# Shaping a nanobody interface against ParE

The target was plasmid stabilization protein ParE from Rhizobiaceae, possibly a single domain of it: MKVFLSEEAIRYVERERAYLAQFSRRASVAFSEQVRRAIQLIGDHPRVGTAVAPAEGIRRFVSAPYHLDYILQADRILIVSIMHARQGPADLEKDEDDVFE

The starting binder was a 119-residue nanobody: QLQLVESGGGLVQPGGSLRLSCEASGFTFSSYAMYWYRQAPGKQRELVAFIQRELEPDYADSVKGRFTISRDNAKNTVYLQMNSLRPEDTAIYYCAKLYWPGGTPRLYWGKGTPVTVSS

Structure prediction before any mutation:
Amino acid sequence: MKVFLSEEAIRYVERERAYLAQFSRRASVAFSEQVRRAIQLIGDHPRVGTAVAPAEGIRRFVSAPYHLDYILQADRILIVSIMHARQGPADLEKDEDDVFE
Amino acid sequence: QLQLVESGGGLVQPGGSLRLSCEASGFTFSSYAMYWYRQAPGKQRELVAFIQRELEPDYADSVKGRFTISRDNAKNTVYLQMNSLRPEDTAIYYCAKLYWPGGTPRLYWGKGTPVTVSS
Repeated sequence: MKVFLSEEAIRYVERERAYLAQFSRRASVAFSEQVRRAIQLIGDHPRVGTAVAPAEGIRRFVSAPYHLDYILQADRILIVSIMHARQGPADLEKDEDDVFE
Repeated sequence: QLQLVESGGGLVQPGGSLRLSCEASGFTFSSYAMYWYRQAPGKQRELVAFIQRELEPDYADSVKGRFTISRDNAKNTVYLQMNSLRPEDTAIYYCAKLYWPGGTPRLYWGKGTPVTVSS
């Protein structure tokens, strides 16, 4: 199934890759490969994520330590968010979409 | 307080056109993607179109080439121009915005605006 990334998902990947590269080039590459494999898996198995909002078609795939949130439609998948799972209550501003959109 | 108010629905004949509007308030409209969903009788809501800040909009295959989503950030309004309407497009159309209460994604919905395509 065809998979699209939102602007905010793309930006997160770019920022995380750059952040990791400051400490380890190998870690940055591994992150990029991890995300690519997660996207491939979601495309091959659209229902692999947990249905967190079934009426809306929203699922969450966990590729620790990251969450990939996506909207599953009959004809395509939109990844709306990629974020580190350990972002706690201080990330409630992101719940109002200040970071993702 | 977050509000989404749709308007512009109605009864049209097949082949006709309608323009839906959704006026938003209570958040920084220009910073967020906006979504149009629809729900036909007896069916689940489905994503019809969404519009981001800078990237191109996306459409369901069933409406591609007939519907156009656009936004006016100065008016905090998202639009859905619906052309070449078909009876299958009959549904309640909802404007929506994603948010993450407690880190879990959910949709905030408008009230909906009914569209009926019928002779």

The site spanned a hydrophobic face of ParE's strands (Val52, Ile58, Ile71, Leu78, Val80), bordered by charged residues. The nanobody's CDR3 lay among target Glu56, Arg60 and Asp69, while CDR2 reached from helical Glu7 to the loop bearing Arg76. Numbering is sequential along each chain and follows no antibody scheme. Every structure and binding outcome here was computed, not measured.

## CDR3 and the strand face

With p.Leu98Asn, the nanobody was a poorer predicted binder than the start, which remained the working design. Leu98 in CDR3 had rested against target Val80, whereas asparagine only grazed it. A polar amide was probably a poor partner for this hydrophobic spot.

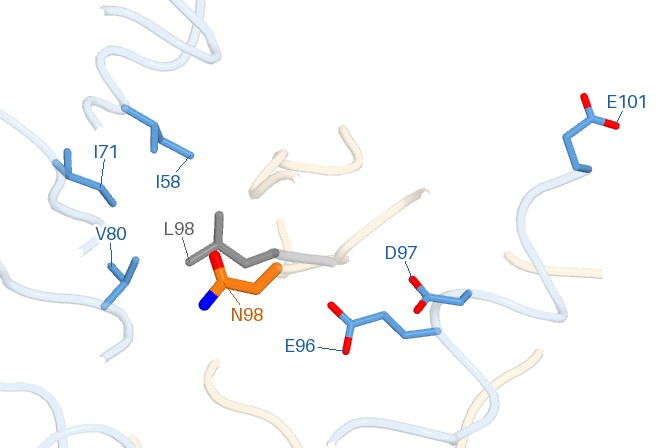
Binder p.Leu98Asn near target Ile58, Ile71 and Val80, with the old side chain gray, the new one orange and target residues blue. These views use one predicted model apiece and draw its polar contacts as dashes; the discussion ignores those that don't recur across predictions.

The replacement p.Gly103Leu left predicted binding essentially unchanged and was not kept. Although the pose shifted, binder residue 103 still hydrogen-bonded to target Arg60 through its backbone, an interaction that did not require glycine.

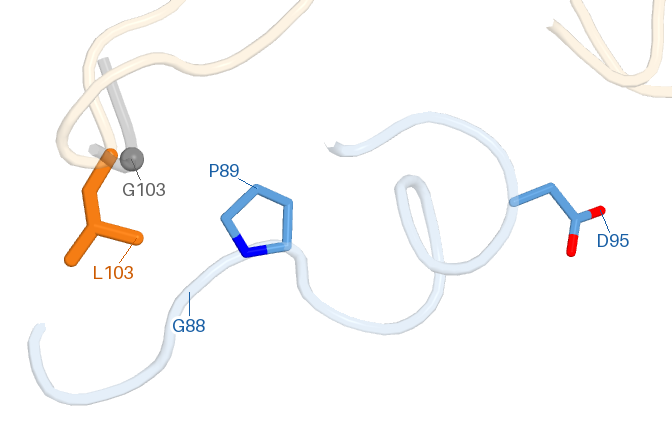
Binder p.Gly103Leu with target Gly88, Pro89 and Asp95.

The p.Phe50Ile variant ranked about level with the working design and was set aside. Isoleucine at this CDR2 position met target Leu78 as phenylalanine had, suggesting that the contact needed a hydrophobic group but not necessarily a ring.

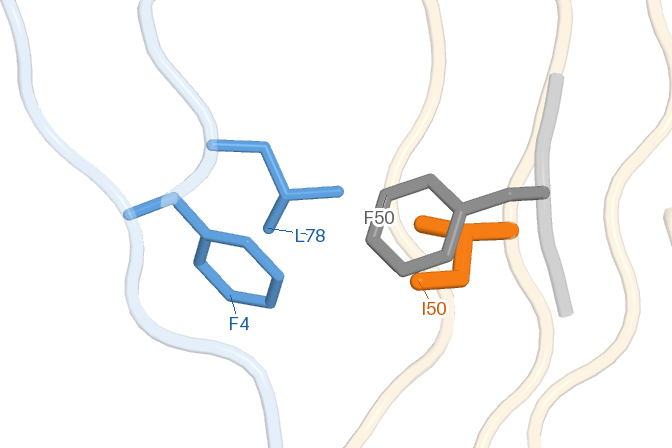
Binder p.Phe50Ile beside target Phe4 and Leu78.

With p.Leu98Trp, predicted affinity was far lower. Leucine had fitted against target Val80, but the tryptophan variant could not be placed reliably on ParE. The indole may have been too bulky; together with the asparagine result, this pointed to a need for a medium-sized nonpolar residue.

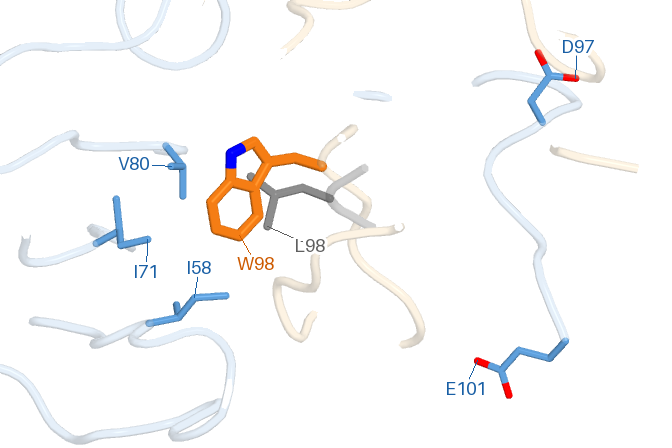
Binder p.Leu98Trp with target Ile58, Ile71 and Val80.

A variant combining p.Trp100Tyr and p.Leu107Phe in CDR3 was predicted to bind better. Binder Trp100 had hydrogen-bonded to target Asp69 and leaned on Ser81; tyrosine hydrogen-bonded to both and lay against Met83. Binder Leu107 had touched target Glu56, and phenylalanine kept that contact, added a backbone hydrogen bond to it, and reached Ile58 and Ile71.

The phenol plausibly suited the polar patch and the phenyl ring the hydrophobic one, though their contributions could not be separated. Both entered the working design.

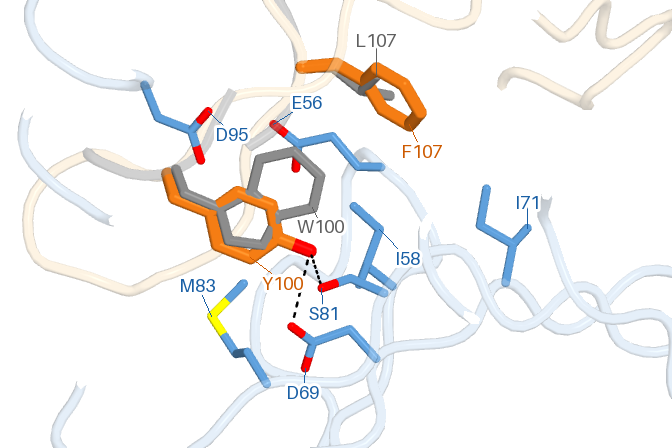
Binder p.Trp100Tyr and p.Leu107Phe among target Glu56, Ile58, Asp69, Ile71, Ser81 and Met83.

Pairing p.Leu55Tyr with p.Tyr100Asp greatly reduced predicted binding, and no dependable complex emerged. Leu55 in CDR2 had nestled against target Glu7 and bonded to it through the backbone, while binder Tyr100 had engaged target Asp69, Ser81 and Met83. An aspartate facing Asp69 could be repelled, but the larger residue at binder position 55 might also have been responsible.

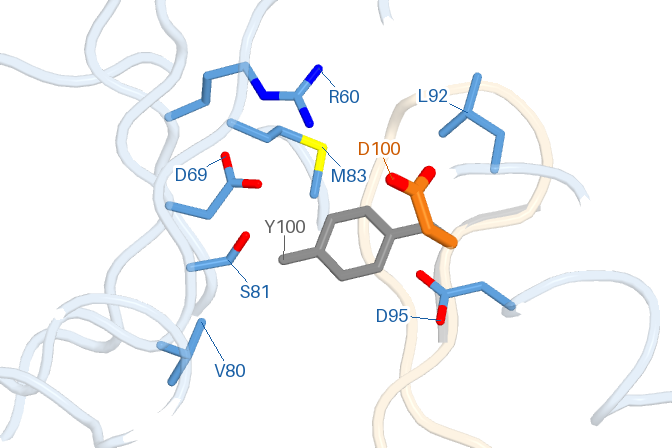
Binder p.Tyr100Asp, laid onto the earlier design's pose, with target Arg60, Asp69, Ser81 and Met83.

## The helix and the rim of the site

Predicted binding held about steady with p.Glu54Arg and p.Tyr100His, and neither was adopted. Arginine in CDR2 preserved the backbone hydrogen bond to target Glu7 and removed a negative charge beside it. Histidine retained target Ser81 and Met83 but lost the bond to Asp69. The pose shifted, and gains and losses may have cancelled.

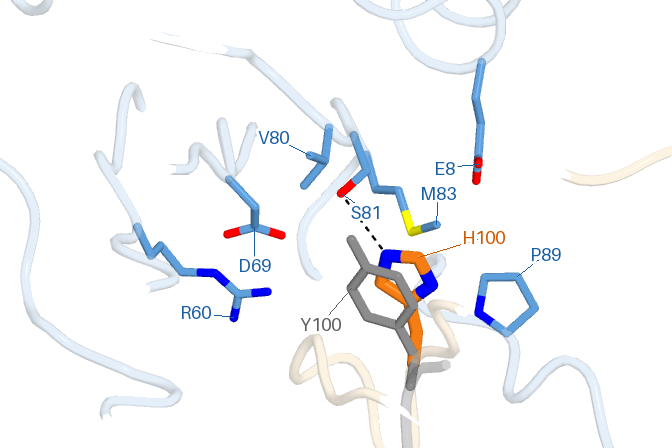
Binder p.Tyr100His near target Asp69, Ser81 and Met83.

The p.Tyr99Phe variant ranked much the same as the working design, so tyrosine stayed. This CDR3 residue had lacked a consistent partner, and phenylalanine found one in target Phe100. Elsewhere binder Tyr35 lost contact with target Ile71, a reminder that a new contact need not bring a net gain.

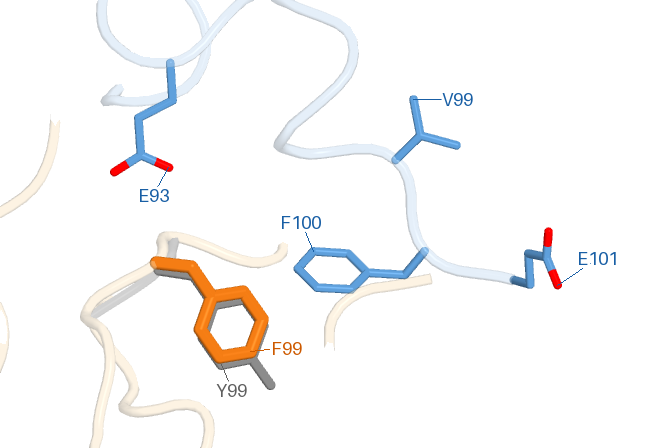
Binder p.Tyr99Phe with target Glu93, Val99, Phe100 and Glu101.

Together, p.Tyr35Ile and p.Arg53Tyr made a far poorer predicted binder, with no trustworthy placement on the target. Tyr35 in CDR1 had covered target Ile71 and Val80, which the shorter isoleucine might not reach. Arg53 in CDR2 had made a backbone hydrogen bond to target Glu7 while sitting near Arg11. Any relief from removing that like charge was apparently outweighed, though by which replacement was unclear.

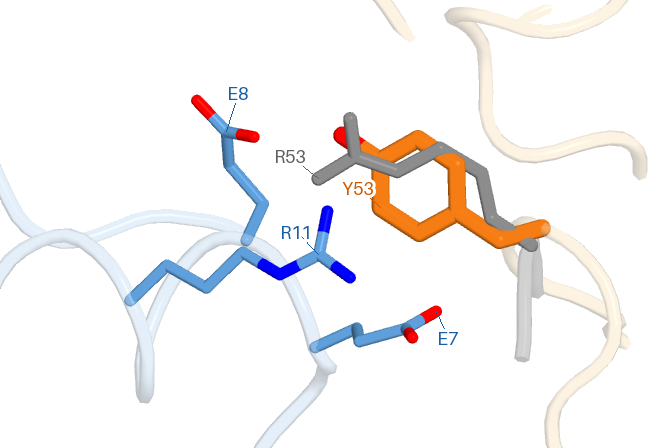
Binder p.Arg53Tyr, superimposed on the earlier design's pose, with target Glu7, Glu8 and Arg11.

With p.Phe27Asn and p.Thr104Val, predicted affinity hardly moved, and the pair was dropped. Position 27 in CDR1 had no lasting target contact either way, and position 104 in CDR3 only brushed target Val52 and Arg60 before and after. Both seemed peripheral.

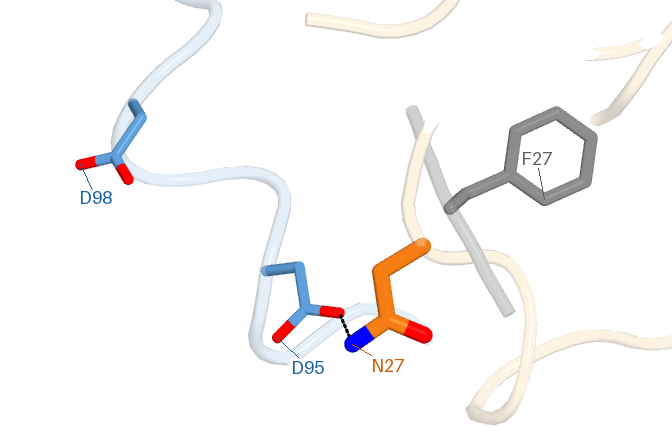
Binder p.Phe27Asn with target Asp95 and Asp98.

The single replacement p.Gln52Tyr ranked far lower. Gln52 in CDR2 had fitted against target Ser6 and Glu7 and hydrogen-bonded to the Glu7 backbone. With tyrosine, the binding arrangement became uncertain. A large rigid ring probably could not reproduce the amide's close approach to the target's main chain.

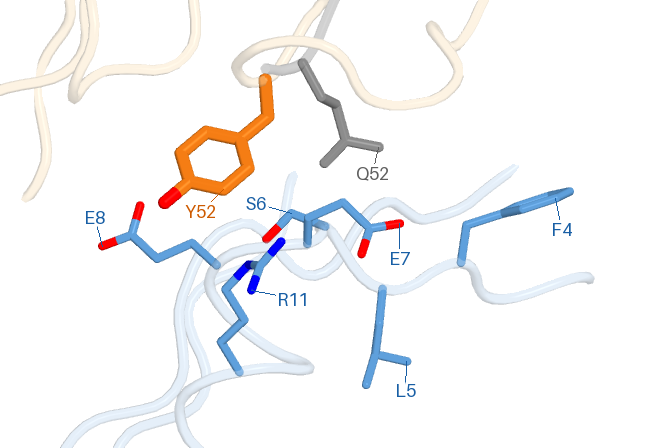
Binder p.Gln52Tyr beside target Phe4, Leu5, Ser6 and Glu7.

The variant carrying p.Phe27Tyr and p.Pro105Lys was predicted to bind much worse and gave no convincing complex. Binder Phe27 had made no regular contact, whereas Pro105 in CDR3 had sat against target Val52, Ile58 and Asp69. Exchanging that compact ring for a long charged chain was the likelier cause, although it was not tested alone.

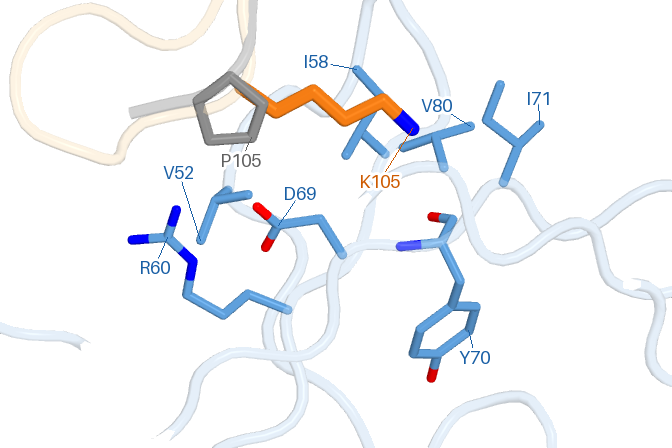
Binder p.Pro105Lys, overlaid on the earlier design's pose, among target Val52, Ile58, Arg60 and Asp69.

Predicted binding was reduced by p.Glu54Tyr with p.Tyr100Leu. Binder Tyr54 kept both the backbone bond and the close contact with target Glu7. Leucine, lacking a hydroxyl, lost the hydrogen bonds to target Asp69 and Ser81 and merely skimmed Ser81, Met83 and Asp95. That loss offered the readiest explanation, but binder Tyr35 also came away from target Ile71 and Val80.

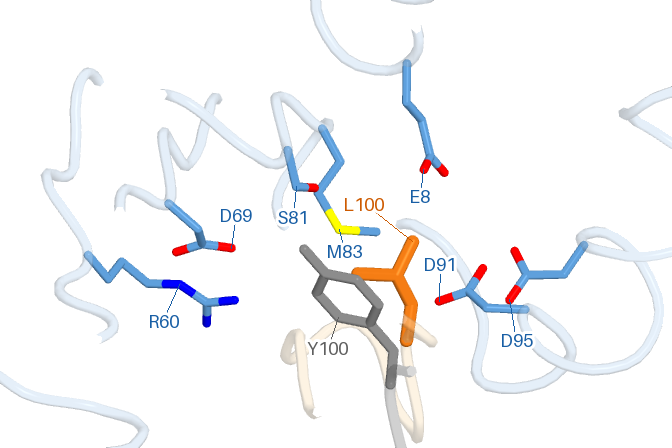
Binder p.Tyr100Leu with target Asp69, Ser81, Met83 and Asp95.

## CDR2 between the Arg76 loop and the helix

The p.Asp58Asn variant ranked higher and became the working design. In CDR2, Asp58 had formed a salt bridge with target Arg76, which asparagine exchanged for a hydrogen bond. Framework Leu47 gained backbone hydrogen bonds to target Gln73 and Arg76, although other contacts lapsed, including binder Tyr37's bond to the target Glu56 backbone. The neutral amide may have let the Arg76 loop settle better against the framework.

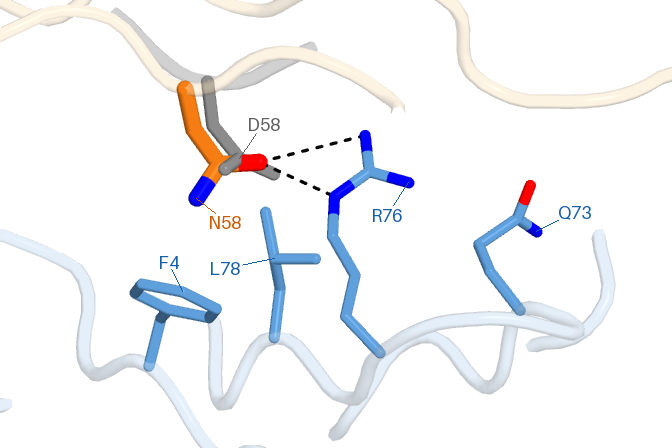
Binder p.Asp58Asn near target Gln73, Arg76 and Leu78.

Combining p.Tyr32Asn and p.Phe50Tyr lowered predicted affinity, so neither was retained. Position 32 in CDR1 lost its faint contact with target Leu92 and Glu93. Binder Tyr50 still met target Leu78, but the pose moved and binder Leu47 lost its backbone bond to target Arg76. The added hydroxyl may have been unwelcome at a nonpolar contact, though either replacement could have caused the shift.

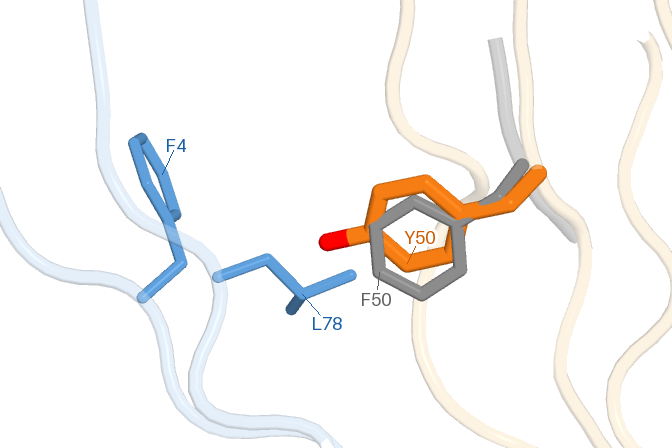
Binder p.Phe50Tyr beside target Phe4 and Leu78.

With p.Glu54Lys and p.Pro101Asp, predicted binding was improved, and both were carried forward. Binder Glu54 had sat near the like-charged target Glu7 while forming a salt bridge with Arg11. Lysine lost both features and kept the backbone bond to Glu7. Position 101 in CDR3 had no stable target contact before or after.

Easing repulsion from Glu7 may have helped, with the loss of binder Tyr100 perhaps masking that benefit in the earlier Arg54 and Tyr54 variants. However, neither replacement was isolated, and no new contact explained the gain.

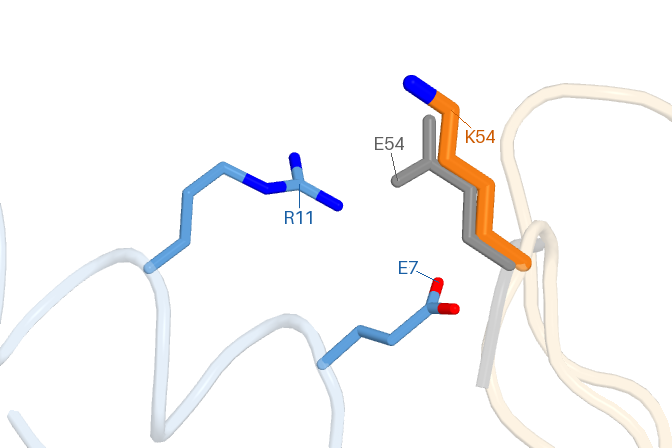
Binder p.Glu54Lys with target Glu7 and Arg11.

## The whole interface

The best design overall carried p.Glu54Lys, p.Asp58Asn, p.Trp100Tyr, p.Pro101Asp and p.Leu107Phe. It ranked far higher than the start and had a confidently predicted interface.

Its sequence was: QLQLVESGGGLVQPGGSLRLSCEASGFTFSSYAMYWYRQAPGKQRELVAFIQRKLEPNYADSVKGRFTISRDNAKNTVYLQMNSLRPEDTAIYYCAKLYYDGGTPRFYWGKGTPVTVSS

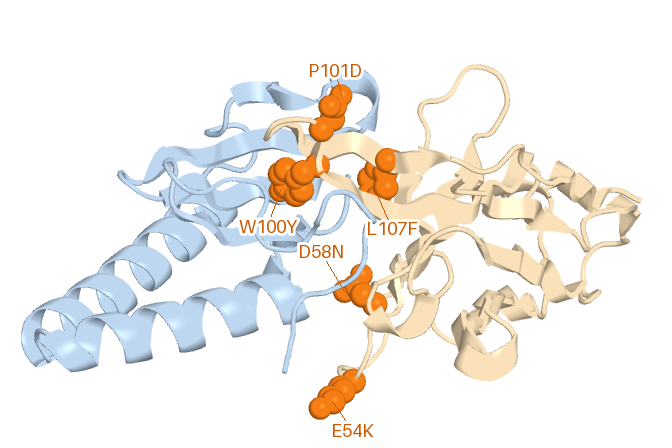
The final complex, with ParE pale blue, the nanobody pale orange and side chains differing from the start as orange spheres.

On ParE's strand face, the predictions favored nonpolar binder residues of fitting size: Leu98 against target Val80, Pro105 against Val52 and Ile58, Phe107 against Ile58 and Ile71, and phenylalanine or isoleucine at position 50 against Leu78.

Around that face they favored neutral hydrogen-bonding groups: binder Tyr100 for target Asp69 and Ser81, Gln52 for the Glu7 backbone, and Asn58 for Arg76, even over a salt bridge. Binder residues 53 to 55 held target Glu7 through their backbone, and Lys54 was favored in combination with Asp101.

The clearest things to avoid in the binder were a polar or oversized residue at position 98 and a bulky ring at 52. Paired replacements argued more tentatively against aspartate or leucine at 100, lysine at 105, tyrosine at 50, and changing Tyr35 and Arg53 together.